Substitutions in a minibinder against a Chitinophaga helix-turn-helix protein

The binder covered a surface of the target, a helix-turn-helix protein from Chitinophaga, where several helices and their adjoining loops form a hydrophobic patch with mostly acidic edges. It was a 64-residue minibinder that met this surface with two helices and the loop between them. All structures and binding outcomes described here were computed, not measured.

Target sequence: MSNYMEELYIFAFNVTAAQNARGFSEMDLAAIMGVEVSYLNKILNARRQPGFRMIHRIAEALDMPAGELLSTIPPPEELQKFKESLIELHRKNLERKKQQAASKPRNSKTTRKNSTAAK

Starting binder sequence: ESRKERRQRLVYEAFLAFRRELRRRGRPLTPEIYRAFFVAARVYLRTGDEEAFRRALEEALRAA

The two are predicted to dock like this:
Amino acid sequence: MSNYMEELYIFAFNVTAAQNARGFSEMDLAAIMGVEVSYLNKILNARRQPGFRMIHRIAEALDMPAGELLSTIPPPEELQKFKESLIELHRKNLERKKQQAASKPRNSKTTRKNSTAAK
Amino acid sequence: ESRKERRQRLVYEAFLAFRRELRRRGRPLTPEIYRAFFVAARVYLRTGDEEAFRRALEEALRAA
């Protein structure tokens, strides 16, 4: 039921391993694919699911079958370390947003409801 | 389709053709060949110069 995250981590790991084996970076891969590196980065950090079209494009750029990227079982210790690093990044990002929300003025009761007439 | 989107699509299509040509020549996609492609692609995305892009790719194929 929550298996979709596991498959997303496996895909992100396998793509990263494949690009490293070919001697180029995430930015290099994005350049080959003709896409924004920020978009590819979100996929490889497991923050966005790639659609089928994007999975195909990544596989073509790496010159390997998409099924291999989706199904190859990474070394368990390396996959777990990778997942933990991405989960920790997610956790830190959520905590930062929570702090930002908590520090914002609420209702702006102190100032005419909001800011002065900005509205 | 915006100009940026057209250039990005052209780069991807050029990569597929480039890889097909390497396969026809019996040559693998080595890290050096990948690097040659991404350098040429970044220049093209910046300049829009299709002829220069094509020439850079032909040179990369010959060096491979």

In the starting model, target F24, I32, M33 and A61 made up the hydrophobic patch, with D28, E36, E60 and D63 around it. Binder helix 1 ran from target E36, which was held by binder K4 and Q8, across the patch to E60 and D63. Helix 2 covered target R22, G23, F24, D28 and I32. Each variant was built on the running best, initially the starting design, and compared with it.

1. F15→K and P31→Y were made together. Binder F15 had rested against target I32 and A61, and binder P31 against target R22. The binder's predicted hold on the target was much weaker in this variant, and the starting design was kept. No reliable bound arrangement emerged. Putting a charged lysine against a hydrophobic patch was probably costly, although the exchange of a compact proline for a bulky tyrosine could also have contributed.

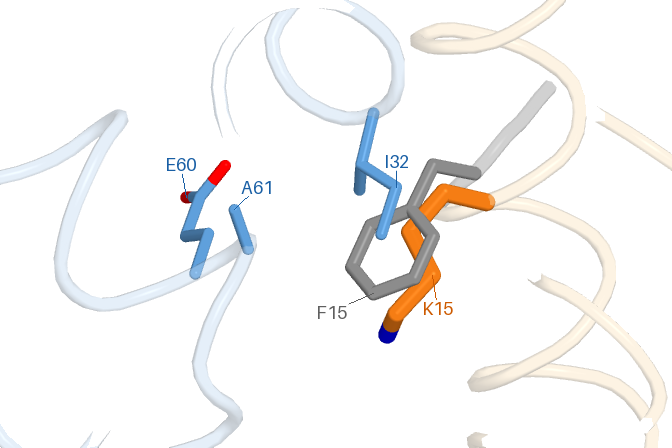
F15→K beside target I32, E60 and A61, with the old side chain in gray, the new one in orange and target residues in blue. Each close-up shows one of several predicted models, with close polar atoms joined by dashes; a bond that most other predictions lack is treated as absent in the text.

2. R35→T changed a helix 2 arginine that had donated a hydrogen bond to the backbone of target G23. Predicted binding deteriorated, and the substitution was dropped. The model could not place this binder with confidence. Threonine is probably too short to reach that target loop, and its branching near the backbone suits a helix less well than arginine does.

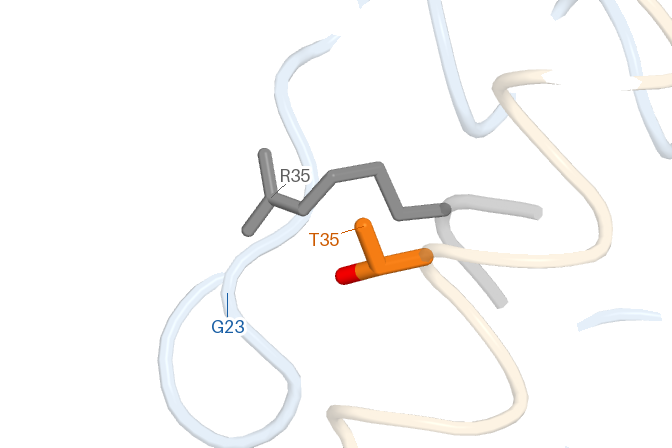
R35→T near target G23.

3. R19→H was paired with Y34→L. Binder R19 had formed salt bridges with target E60 and D63 and a hydrogen bond to the E60 backbone. Binder Y34 had lain against target R22, F24 and I32 while hydrogen-bonding to the A61 backbone. The variant came out far behind the running best in the prediction and was discarded. Its position on the target was uncertain. Histidine is short and mostly neutral, and leucine has neither a ring nor a hydroxyl, so either substitution could have removed an anchor.

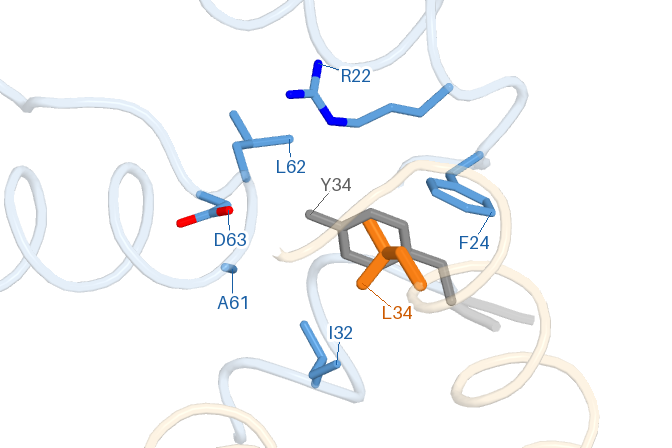
Y34→L among target R22, F24, I32, A61, L62 and D63.

4. Y12→W replaced a helix 1 tyrosine that had contacted target M33, R57 and E60. As the predictions saw it, this was a gain for binding, and the variant became the running best. W12 kept those neighbors and also reached target I32 and A61. Elsewhere, binder R42 gained a salt bridge with target D28. The larger indole ring probably covered hydrophobic surface that tyrosine had left partly open.

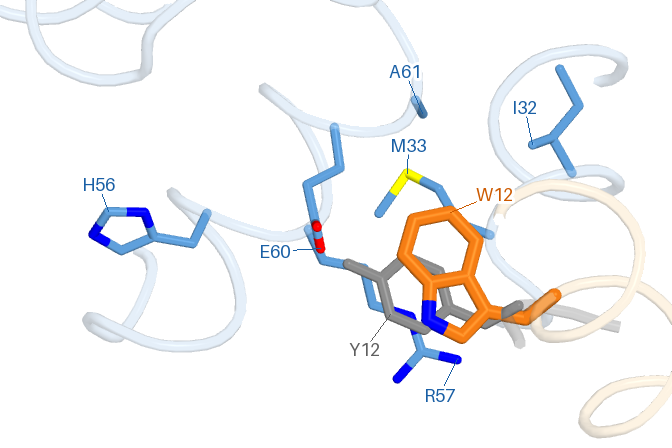
Y12→W with target I32, M33, H56, R57, E60 and A61.

5. L29→Y altered the binder's connecting loop, where leucine had leaned against target D63. The binder carrying it was predicted to underperform the running best, so leucine stayed. Y29 found no lasting contact with the target. Binder R19 lost its salt bridge with D63 and its packing against E60, and binder Y34 lost touch with target R22. New contacts from binder F15 to target F24 and from R19 to the target A61 backbone evidently did not compensate. The larger ring may have fitted poorly here and shifted its neighbors.

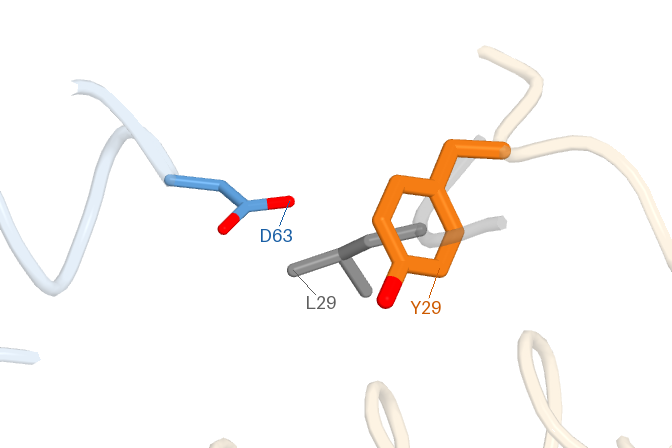
L29→Y near target D63.

6. R35→A and F38→Y both fell in helix 2. In the running best, binder R35 had only grazed target G23, while binder F38 had sat against target F24, D28 and I32. The modelled grip on the target was much weaker, and neither substitution was kept. No dependable model of the complex was obtained. Alanine removed a long, charged side chain, and tyrosine may have brought a hydroxyl into a largely nonpolar contact, but the two effects could not be separated.

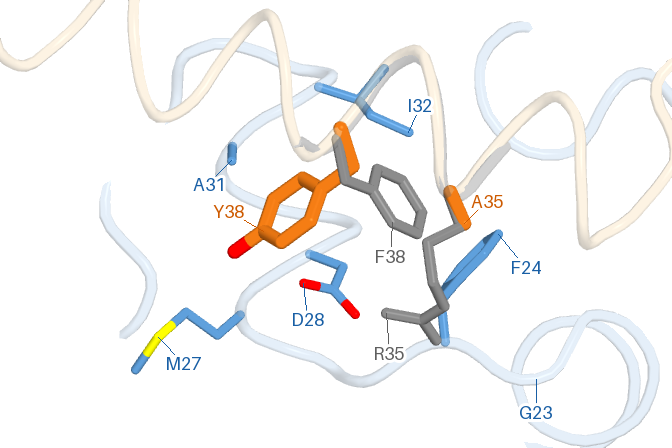
F38→Y and R35→A, laid onto the earlier design's pose, with target G23, F24, M27, D28, A31 and I32.

7. F15→M was combined with R35→M. Binder F15 had covered target I32 and A61, and binder R35 had brushed target G23. Binding was expected to deteriorate sharply, and the running best stood. The binder had no convincing placement. Methionine is hydrophobic but lacks the flat, rigid face of phenylalanine, and it is long but lacks the charge and hydrogen-bond donors of arginine. Either shortfall might have mattered.

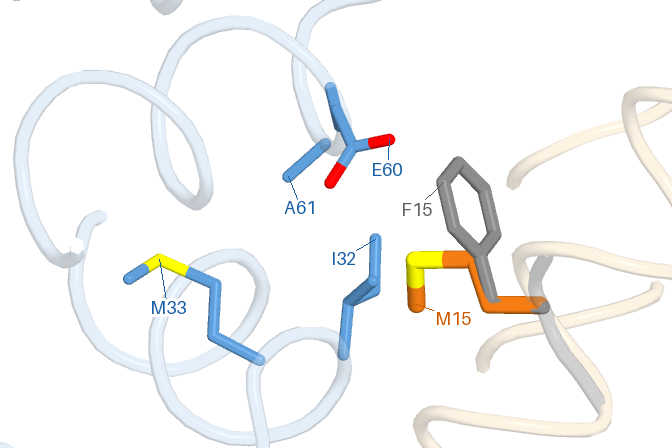
F15→M, laid onto the earlier design's pose, with target I32, M33, E60 and A61.

8. R23→P changed a helix 1 arginine that had formed a salt bridge with target D63. This variant finished far behind the running best in predicted binding and was set aside. No trustworthy binding mode was found. Besides removing the charge, proline cannot donate the backbone hydrogen bond that a helix needs, so it probably distorted this part of the binder.

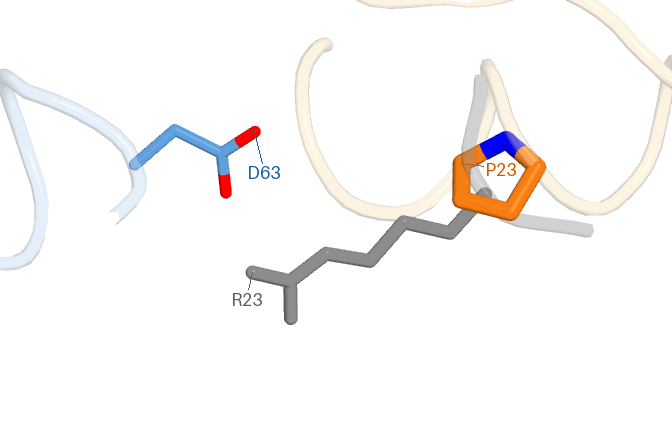
R23→P, laid onto the earlier design's pose, near target D63.

9. R19→K replaced the binder arginine that had bridged target E60 and D63 and hydrogen-bonded to the E60 backbone. By the computed comparison, this was a gain for binding, and K19 joined W12 in the running best. Lysine made the same contacts, consistent with a long, positive side chain suiting this acidic edge. The contacts did not explain its advantage over arginine.

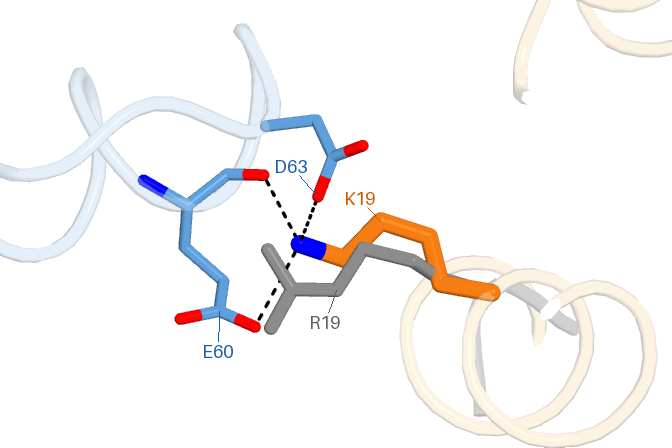
R19→K with target E60 and D63.

10. V11→Q put a longer, polar side chain in place of a binder valine that had made only glancing contact with target A31 and I32. The resulting binder was predicted to underperform the running best by a wide margin and was not retained. It was modelled in a different pose, with Q11 against target F52. Glutamine may have been hard to accommodate beside the hydrophobic patch, which suggested that even a lightly contacting position could constrain the fit.

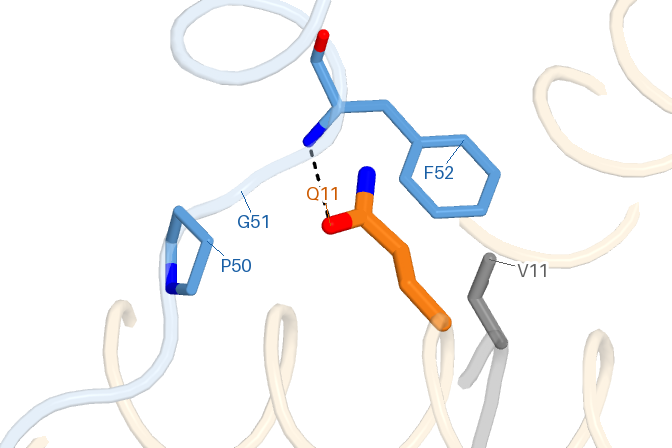
V11→Q, with the old binder laid onto the variant's pose, near target P50, G51 and F52.

11. F15→W and L16→F enlarged adjacent helix 1 residues. Binder F15 had contacted target I32 and A61, and binder L16 had contacted target E60. The predicted hold on the target was far weaker, and the pair was dropped. The prediction did not settle on a credible complex. With W12 already one helical turn away, the added bulk may have crowded the interface, though neither substitution was tested alone.

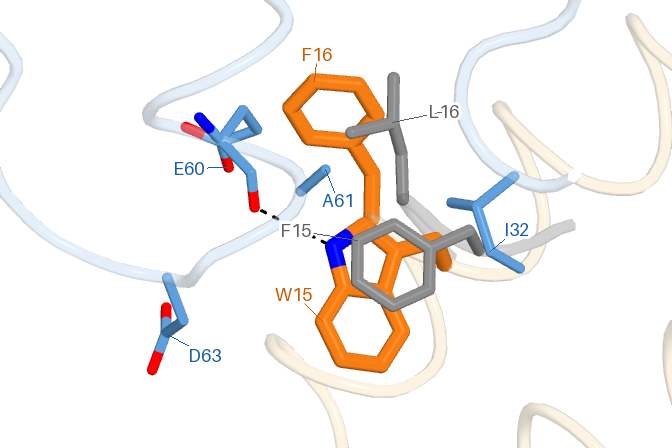
F15→W and L16→F with target I32, E60, A61 and D63.

12. F38→I and L45→I were introduced together in helix 2. Binder F38 had lain against target F24, D28 and I32, whereas binder L45 had just skimmed target A31. Predicted binding improved, and both substitutions entered the running best. I38 retained the neighbors of the phenylalanine, and I45 had no persistent target contact. A smaller, fully nonpolar side chain may have fitted position 38 more comfortably, but the gain could not be assigned to either substitution alone.

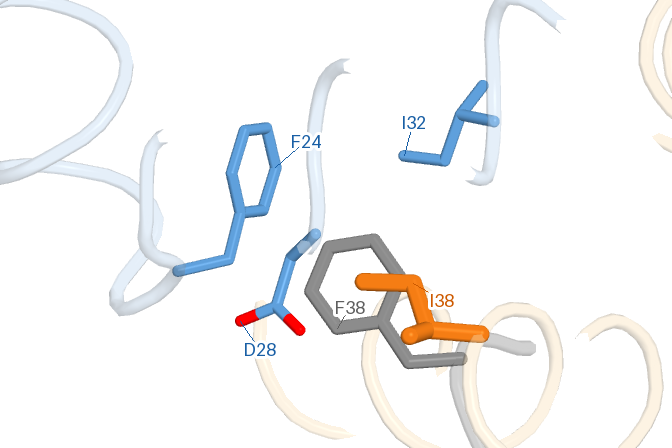
F38→I with target F24, D28 and I32.

13. R42→T replaced the binder arginine that had formed a salt bridge with target D28. The variant was computed to fall behind the running best, so arginine remained. T42 only lightly touched target A31, and the salt bridge was gone. A short, neutral side chain could not pair with the aspartate, which probably accounted for the loss.

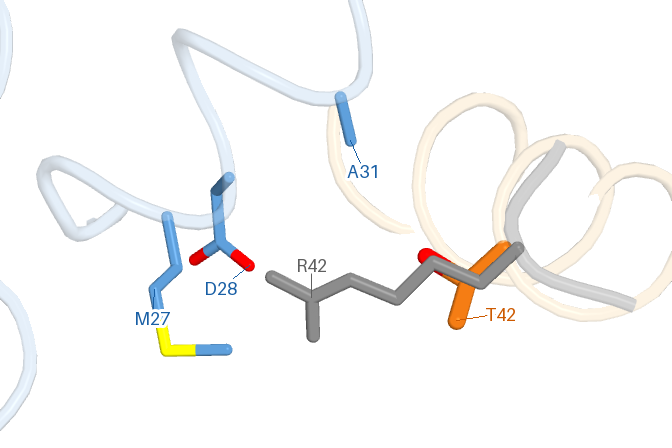
R42→T near target M27, D28 and A31.

14. F15→M was tried with K19→Y. Binder F15 had rested against target I32 and A61, while binder K19 had paired with target E60 and D63 and hydrogen-bonded to the E60 backbone. In the predictions, this was a large loss for binding, and the running best was unchanged. The bound position could not be established. Tyrosine removed the positive charge facing the acidic edge, and methionine removed the ring from the hydrophobic patch. Both were plausible causes.

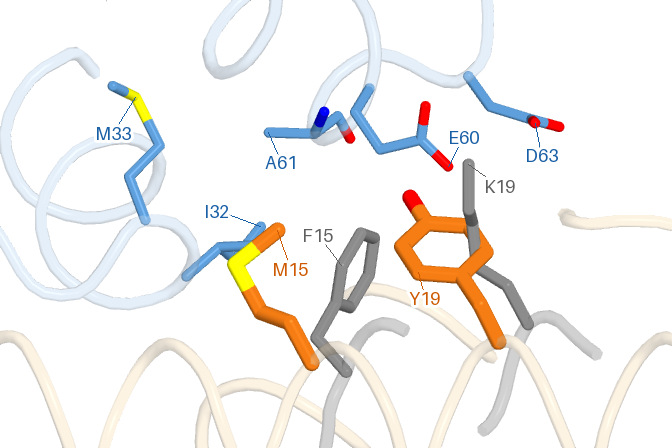
K19→Y and F15→M, laid onto the earlier design's pose, with target I32, M33, E60, A61 and D63.

15. L10→I changed a helix 1 leucine that had no regular contact with the target. The binder carrying it roughly matched the running best in predicted binding, and leucine was kept. I10 likewise stayed clear of the target, so this exchange of similar side chains probably left the interface undisturbed.

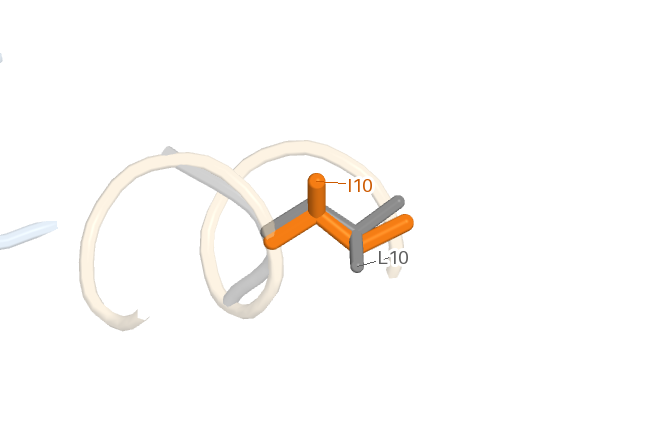
L10→I, with no target residue close enough to be drawn.

16. R35→D reversed the charge of a binder arginine that, in the running best, had hydrogen-bonded to the target G23 backbone and formed a salt bridge with target D28. The binder's hold was predicted to be much weaker, and the substitution was not adopted. The model gave no reliable placement. Aspartate cannot donate that hydrogen bond and would probably repel D28. Like the threonine, alanine and methionine tried here, it lacked the long, positively charged side chain that this position seemed to need.

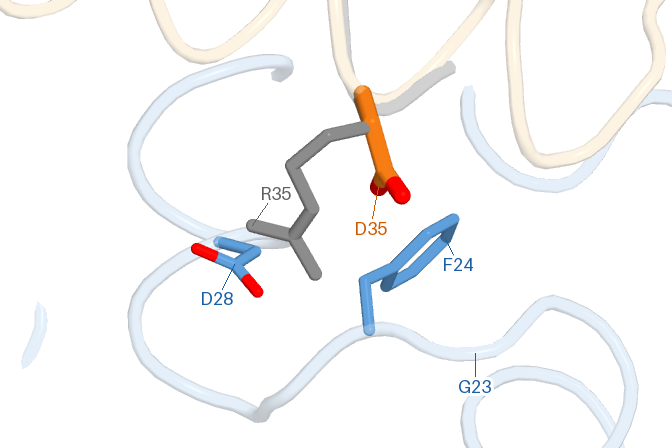
R35→D, laid onto the earlier design's pose, with target G23, F24 and D28.

The best design overall was variant 12, which carried Y12→W, R19→K, F38→I and L45→I. It was predicted to bind far better than the starting design, and its interface was modelled with confidence.

Final binder sequence: ESRKERRQRLVWEAFLAFKRELRRRGRPLTPEIYRAFIVAARVYIRTGDEEAFRRALEEALRAA

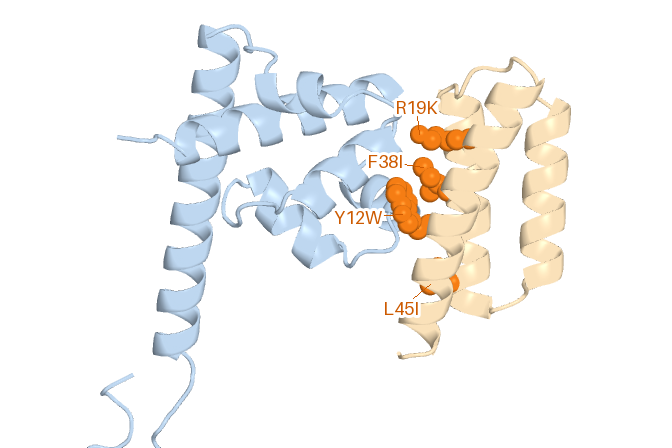
The final complex, with the target in pale blue, the binder in pale orange and the side chains that differ from the start as orange spheres.

The predictions favored a closely fitted hydrophobic center around target I32. Binder position 12 did better with tryptophan, which spanned target I32, M33, R57, E60 and A61. Binder F15, Y34, F37 and I38 also met I32, and Y34 added hydrogen bonds to the target A61 and L62 backbone. Position 38 did not need a ring, since isoleucine served there. Every variant that replaced F15 or Y34 fared far worse, which argued for keeping both aromatics, although each also carried a second substitution.

At the acidic edges, the predictions favored long, positive side chains on the binder: lysine at 19 for target E60 and D63, arginine at 35 for the G23 backbone and D28, and arginine at 42 for D28. Binder K4 and Q8 held target E36 in both the starting and final models but were never varied. The predictions disfavored short or acidic residues facing target D28, proline at binder position 23 in helix 1, glutamine in place of V11, tyrosine in place of the loop residue L29, and enlarging positions 15 and 16 together.